# Nanobody substitutions against a bacterial nucleotidyltransferase domain

The target was a bacterial polymerase beta nucleotidyltransferase domain-containing protein.

Target sequence: MTPQHYPEDQLKADILSIAKKHFDLLTTKIFIFGSRATDKGDDRSDIDLGIESNPPISLDSLQKFKEELDNLNTLYTIDVVNFNQVSSEFNKVASQKKIYLN

Starting nanobody (both chains are numbered sequentially): EVQLQESGGGLVQAGGSLRLSCAASGRTFSLITIGWFRQAPGKEREFVAEISWSSGSTYYADSVKGRFTISRDNAKNTVYLQMNSLKPEDTAVYYCAADALDVRRGLYWGQGTQVTVSS

Computed backbone of the complex, before any changes:
Amino acid sequence: MTPQHYPEDQLKADILSIAKKHFDLLTTKIFIFGSRATDKGDDRSDIDLGIESNPPISLDSLQKFKEELDNLNTLYTIDVVNFNQVSSEFNKVASQKKIYLN
Amino acid sequence: EVQLQESGGGLVQAGGSLRLSCAASGRTFSLITIGWFRQAPGKEREFVAEISWSSGSTYYADSVKGRFTISRDNAKNTVYLQMNSLKPEDTAVYYCAADALDVRRGLYWGQGTQVTVSS
Repeated sequence: MTPQHYPEDQLKADILSIAKKHFDLLTTKIFIFGSRATDKGDDRSDIDLGIESNPPISLDSLQKFKEELDNLNTLYTIDVVNFNQVSSEFNKVASQKKIYLN
Repeated sequence: EVQLQESGGGLVQAGGSLRLSCAASGRTFSLITIGWFRQAPGKEREFVAEISWSSGSTYYADSVKGRFTISRDNAKNTVYLQMNSLKPEDTAVYYCAADALDVRRGLYWGQGTQVTVSS
């Protein structure tokens, strides 16, 4: 069965709905970064999501979030990166453009 | 592609101490966070502790704060869980788990090591 075509606004809403189950969205920001933040090309296999939170999210919350995202019926592969824990080198490159969902 | 191998489990008396090790191999440069979870028989898996690979920042579950210490040796690609003042309720299979840049679904997981605390 082919995955459904997924409107961008619906995908963002579903990501946020899932995030609310695992994070406090008052203290946790979720954003798109990488090629999708700058690229109008149609690579539907990869979306890079970043998470920034103070206090930092735990591995437990991250794992549960990733698992629920993987259950979405979408053509996109959604990669999740916890920006609080990445190296400063990675952060500098990846932070050039962020599109916040919340 | 990171592989995790736990060791150091065993039987220990209440009040005693034990140190678990988690050796990481493969694409260890992609590691973000390593931590420990545990699962007692008939219970859901629960978070224990984690350490940031790059910064060394730590975070602990409330049930183990002050008794357990997580640390790392980046030269050996190894994370340690020092468990002091052990209680029978700490009895569980302890799993090492890791987040990395290349993991898409959940986390990388080890096979687990049994810890049994006798009263």

All structures and changes in binding reported here were predicted, not measured.

1. The first mutant changed isoleucine 34 to leucine in CDR1, and arginine 104 to leucine and glycine 106 to proline in CDR3. Arg104 had formed salt bridges with target Asp46 and Asp79, while Ile34 and Gly106 grazed target Leu59 and Lys66. Predicted affinity fell sharply. No reliable complex emerged, perhaps because proline constrained the loop or leucine could not pair with the aspartates.

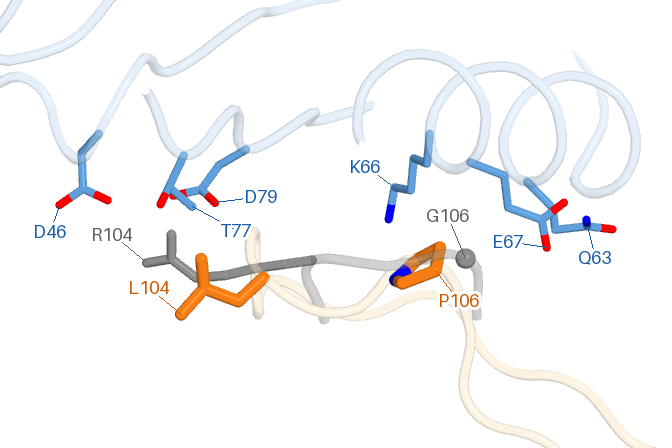
Arginine 104 to leucine and glycine 106 to proline, overlaid on the earlier pose near target Asp46, Lys66 and Asp79 (old side chains gray, new orange, target blue). Here and below, any dashes link polar atoms that lie close in one sampled model; the discussion ignores those that don't recur across predictions.

2. Aspartate 99 to tyrosine replaced a CDR3 residue that lay against target Leu62 and paired with Lys66. The mutant was predicted to hold the target far more loosely than the starting design. Its placement was uncertain, plausibly because a bulky, neutral ring could not replace the salt bridge.

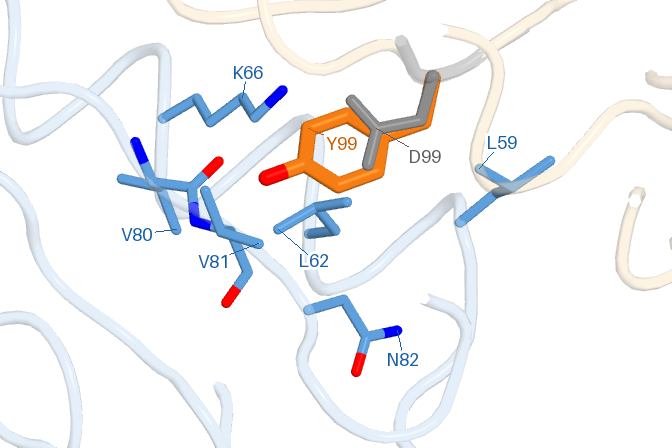
Aspartate 99 to tyrosine, overlaid on the earlier pose near target Leu62 and Lys66.

3. Valine 103 to serine was combined with arginine 104 to histidine in CDR3. Val103 had only brushed target Lys66, and Arg104 had bridged Asp46 and Asp79. The computed verdict was a gain, and both were kept. Ser103 hydrogen-bonded to target Lys66 through backbone and side chain, while His104 touched and hydrogen-bonded to Asp79. Together, these bonds apparently outweighed the lost salt bridges.

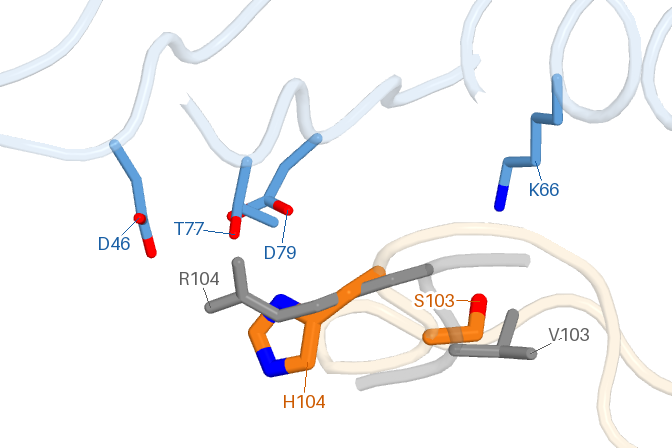
Valine 103 to serine and arginine 104 to histidine, with target Asp46, Lys66 and Asp79.

4. Following leucine 107 to phenylalanine, at a CDR3 position resting on target Leu59 and Gln63, predicted binding was greatly reduced. No dependable pose was found, suggesting that the larger ring was hard to accommodate in this version of the loop.

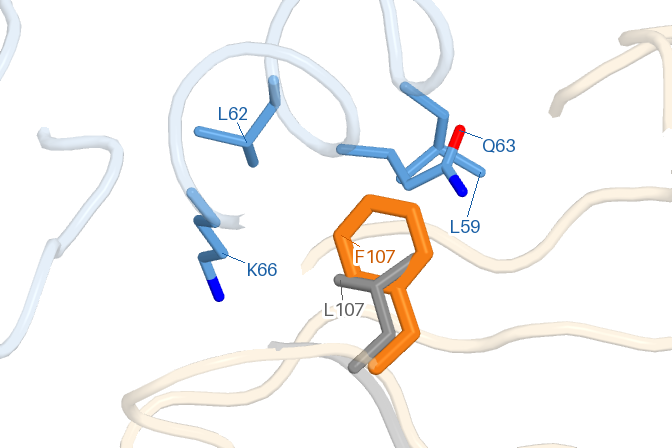
Leucine 107 to phenylalanine, with target Leu59 and Gln63.

5. This mutant changed serine 54 to glycine in CDR2, with serine 103 to glycine and arginine 105 to lysine in CDR3. Ser54 had lightly touched target Gln85 and Val86, Ser103 had bonded to Lys66, and Arg105 had paired with Asp70. These substitutions were expected to make binding much weaker. The pose was unresolved; two added glycines may have left the loops too flexible.

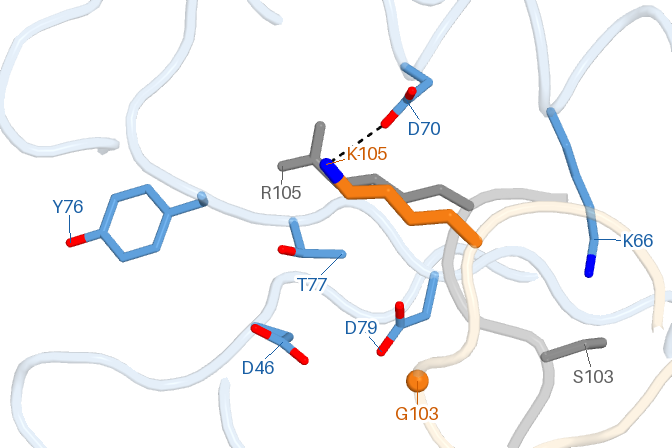
Arginine 105 to lysine and serine 103 to glycine, with target Lys66 and Asp70.

6. Isoleucine 32 to leucine (CDR1) and serine 52 to arginine (CDR2) accompanied arginine 105 to lysine. Ile32 had leaned on target Gln85, Ser52 had hydrogen-bonded to it, and Arg105 had paired with Asp70. Modelled affinity dropped steeply, without a credible complex. Crowding by Arg52 was one possible cause among the three substitutions.

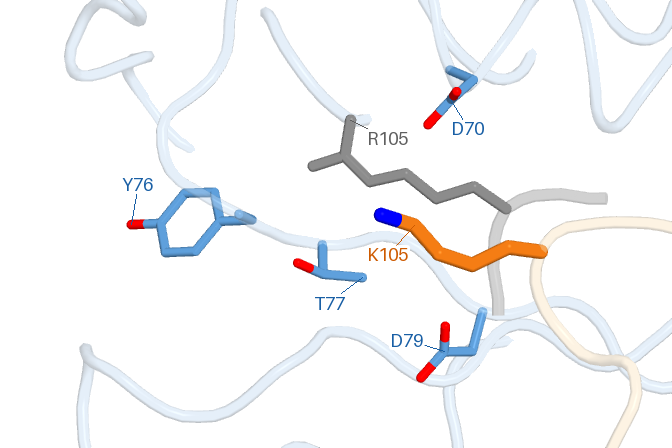
Arginine 105 to lysine, with target Asp70 and Thr77.

7. Phenylalanine 29 to serine (CDR1) was combined with arginine 105 to tyrosine and leucine 107 to phenylalanine. Phe29 had made no consistent contact, Arg105 had paired with target Asp70, and Leu107 had touched Leu59 and Gln63. The mutant was predicted to hold more tightly than the best design so far, and replaced it. Tyr105 lay against target Leu69, Asp70, Thr77 and Ile78 and hydrogen-bonded to the backbone of Tyr76 and Ile78. Phe107 additionally reached target Leu62 and Lys66, while Ser29 made no steady contact. Binder His104 gained a backbone bond to target Lys66 but lost its packing on Asp79. Broader aromatic packing probably helped, although mutant 4 indicated that Phe107 depended on the accompanying changes.

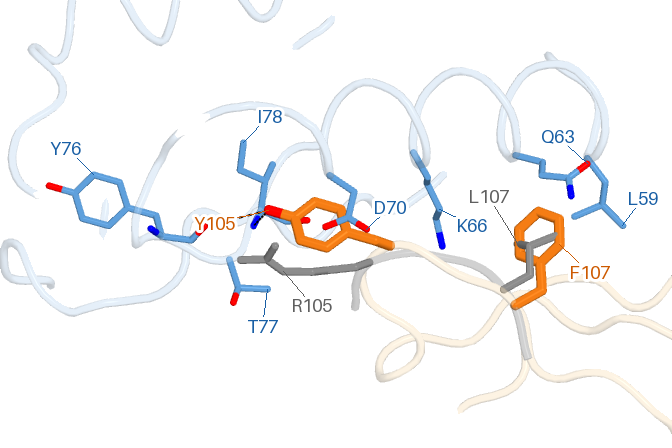
Arginine 105 to tyrosine and leucine 107 to phenylalanine, with target Leu59, Lys66, Asp70 and Ile78.

8. Serine 52 to aspartate, serine 103 to lysine and tyrosine 105 to phenylalanine removed three hydroxyls. These residues had hydrogen-bonded, respectively, to target Gln85, Lys66 and the backbone of Tyr76 and Ile78. The prediction was a heavy loss. No pose was trustworthy, possibly reflecting lost hydrogen bonds or repulsion between binder Lys103 and target Lys66.

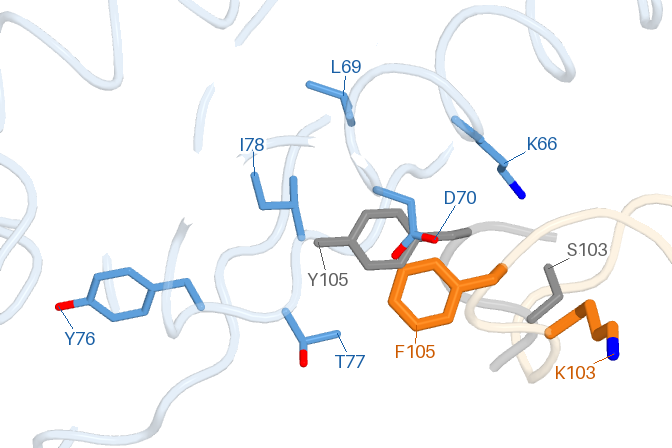
Tyrosine 105 to phenylalanine and serine 103 to lysine, with target Lys66, Tyr76 and Ile78.

9. Threonine 33 to tyrosine (CDR1) was paired with glutamate 50 to valine (CDR2). Both original residues had touched target Leu59; Glu50 also bonded to its backbone and contacted Ser58. Computed binding was much reduced, and the nanobody could not be placed reliably. Valine could not supply that hydrogen bond, and tyrosine may have crowded the site.

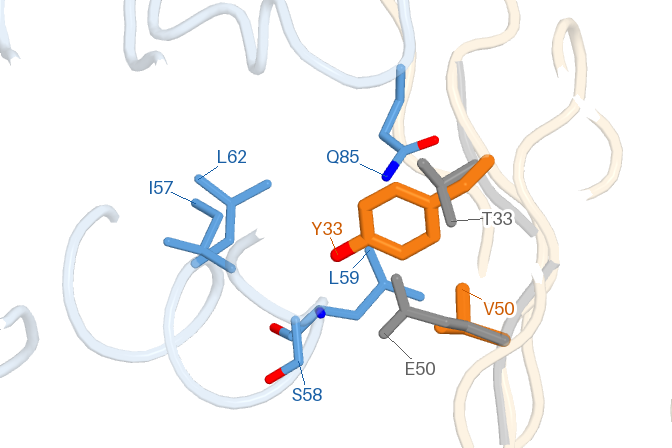
Glutamate 50 to valine and threonine 33 to tyrosine, overlaid on the earlier pose near target Ser58 and Leu59.

10. This mutant changed tyrosine 105 to glutamate and glycine 106 to leucine. Tyr105 had spanned target Leu69, Asp70, Thr77 and Ile78, and the Gly106 backbone had bonded to Lys66. The pair was expected to weaken binding. Glu105 still bonded to the target Ile78 backbone but sat near the like-charged Asp70, which Leu106 also touched. Binder residues 103 and 106 lost bonds to target Lys66. Repulsion and lost contacts probably outweighed a new salt bridge from framework Arg45 to target Glu67 and renewed packing of His104 on target Asp79.

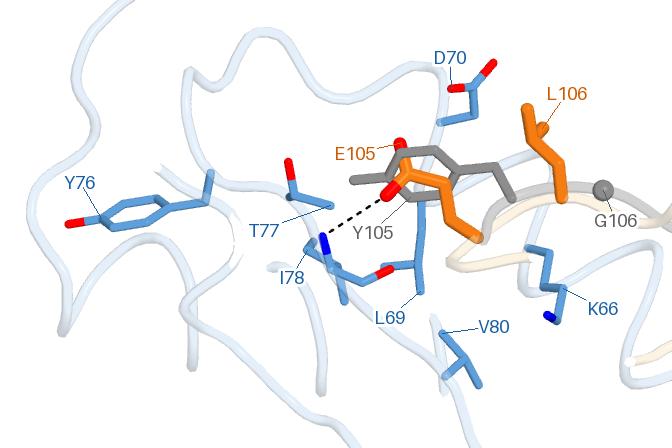
Tyrosine 105 to glutamate and glycine 106 to leucine, with target Lys66, Asp70 and Ile78.

11. Threonine 33 to serine and leucine 101 to methionine (CDR3) altered residues that contacted target Leu59 and the Val81–Phe90 patch, respectively. Predicted affinity was far lower. No convincing pose remained, hinting that at least one of these hydrophobic contacts needed a branched side chain.

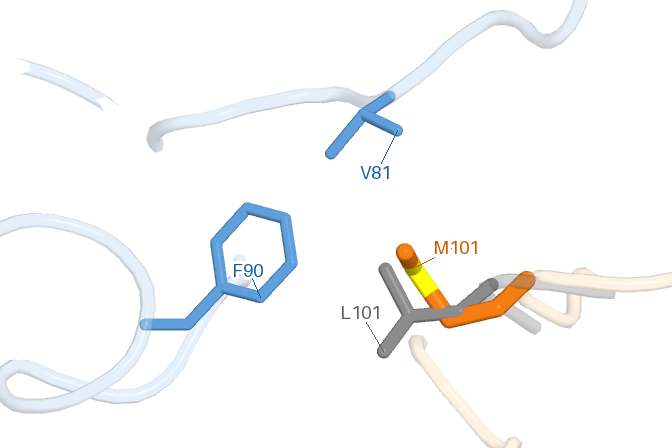
Leucine 101 to methionine, with target Val81 and Phe90.

12. Threonine 33 to tyrosine was next combined with serine 103 to aspartate, replacing residues that had touched target Leu59 and bonded to Lys66. The modelled hold was far looser than that of the best design so far, and the pose was uncertain. Aspartate might have suited the lysine, so suspicion fell on Tyr33, shared with mutant 9 but never tested alone.

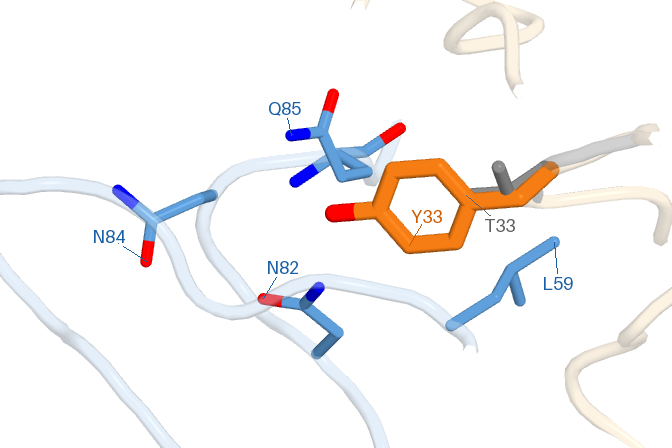
Threonine 33 to tyrosine, overlaid on the earlier pose near target Leu59 and Gln85.

13. Serine 52 to arginine, histidine 104 to aspartate and phenylalanine 107 to tryptophan were introduced together. Ser52 had bonded to target Gln85, His104 had engaged Lys66, Thr77 and Asp79, and Phe107 had covered Leu59, Leu62, Gln63 and Lys66. The computed result was a large loss, with no settled pose. Asp104 may have repelled target Asp79, and either larger side chain could have clashed.

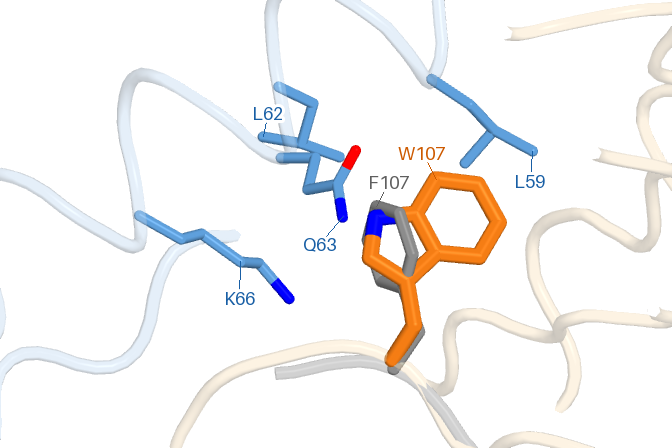
Phenylalanine 107 to tryptophan, overlaid on the earlier pose near target Leu59, Leu62, Gln63 and Lys66.

14. Tyrosine 105 to arginine and phenylalanine 107 to leucine restored the starting residues in place of the rings covering target Leu69, Thr77 and Ile78 and the Leu59–Lys66 stretch. Predicted binding was reduced. Arg105 regained its salt bridge with target Asp70, but Leu107 reached only Leu59 and Gln63, and the backbone bond to target Lys66 shifted from His104 to Ser103. Since Ser29 remained, the aromatic pair probably accounted for the gain in mutant 7.

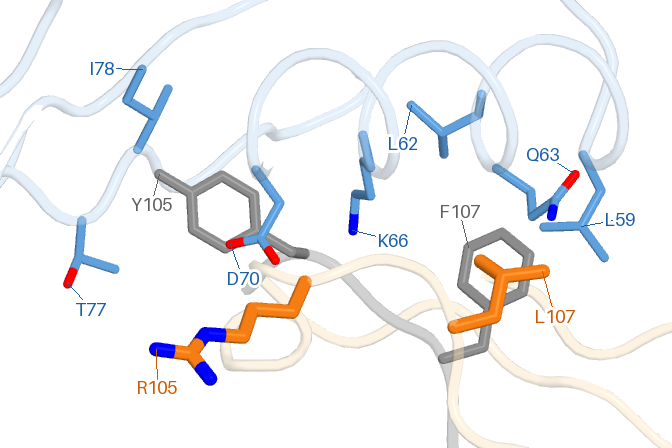
Tyrosine 105 to arginine and phenylalanine 107 to leucine, with target Leu59, Gln63, Asp70 and Ile78.

15. Glutamate 50 to lysine and serine 52 to alanine replaced CDR2 residues that had hydrogen-bonded to the target Leu59 backbone and to Gln85. They were expected to weaken binding greatly. No reliable complex formed, plausibly because neither new side chain could accept a hydrogen bond.

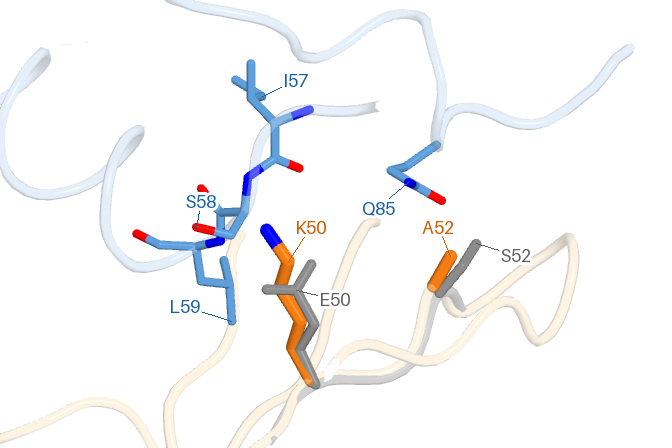
Glutamate 50 to lysine and serine 52 to alanine, overlaid on the earlier pose near target Leu59 and Gln85.

16. Tyrosine 59 to glutamine changed a CDR2 residue that had rested on target Ser58. Predicted affinity improved, and the substitution was kept. Gln59 hydrogen-bonded to the backbone of target Ile57, although binder Tyr105 lost its bond to target Tyr76. A flexible amide apparently suited this loop's backbone better than a ring did.

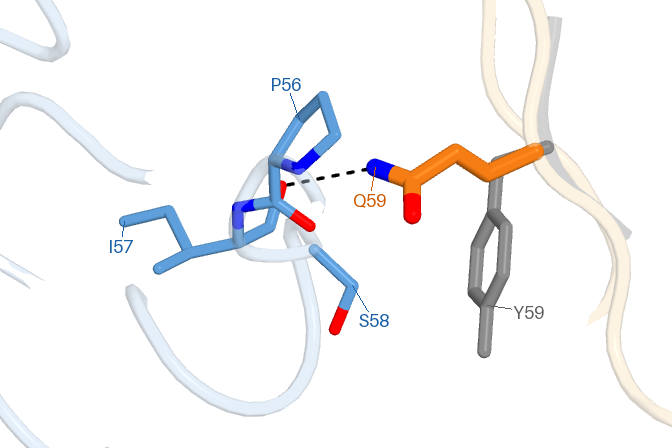
Tyrosine 59 to glutamine, with target Pro56, Ile57 and Ser58.

Mutant 16 was the best design overall and was predicted to bind far better than the starting nanobody, with a confidently modelled interface. It carried Ser29, Gln59, Ser103, His104, Tyr105 and Phe107 as its substitutions.

Final sequence: EVQLQESGGGLVQAGGSLRLSCAASGRTSSLITIGWFRQAPGKEREFVAEISWSSGSTQYADSVKGRFTISRDNAKNTVYLQMNSLKPEDTAVYYCAADALDSHYGFYWGQGTQVTVSS

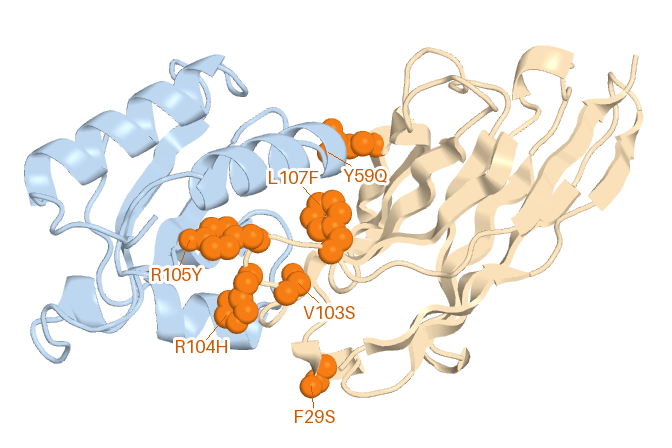
The final complex, with the target pale blue, the binder pale orange and the substituted side chains as orange spheres.

The predictions favored a CDR3 with tyrosine at 105 against target Leu69, Thr77 and Ile78, together with phenylalanine at 107 along the helix from Leu59 to Lys66. They also favored aspartate at 99 paired with target Lys66, leucine at 101 on Val81 and Phe90, histidine at 104 bonded to Asp79, and glycine at 106, whose backbone bonded to Lys66. Ser103 was retained, though it had no steady contact in the final model.

Elsewhere, binder Thr33 and framework Phe37 and Phe47 surrounded target Leu59. CDR2 supplied hydrogen bonds, from Glu50 and Gln59 to the backbone of target Leu59 and Ile57, and from serines 52, 54 and 57 to the Gln85 loop, which binder Ile32 also touched.

The predictions disfavored tyrosine at 99, and phenylalanine at 107 introduced alone. They also argued against replacing Thr33, Glu50 or Ser52, or placing acidic residues at 104 or 105 beside the target's aspartates, although that evidence came only from combined substitutions.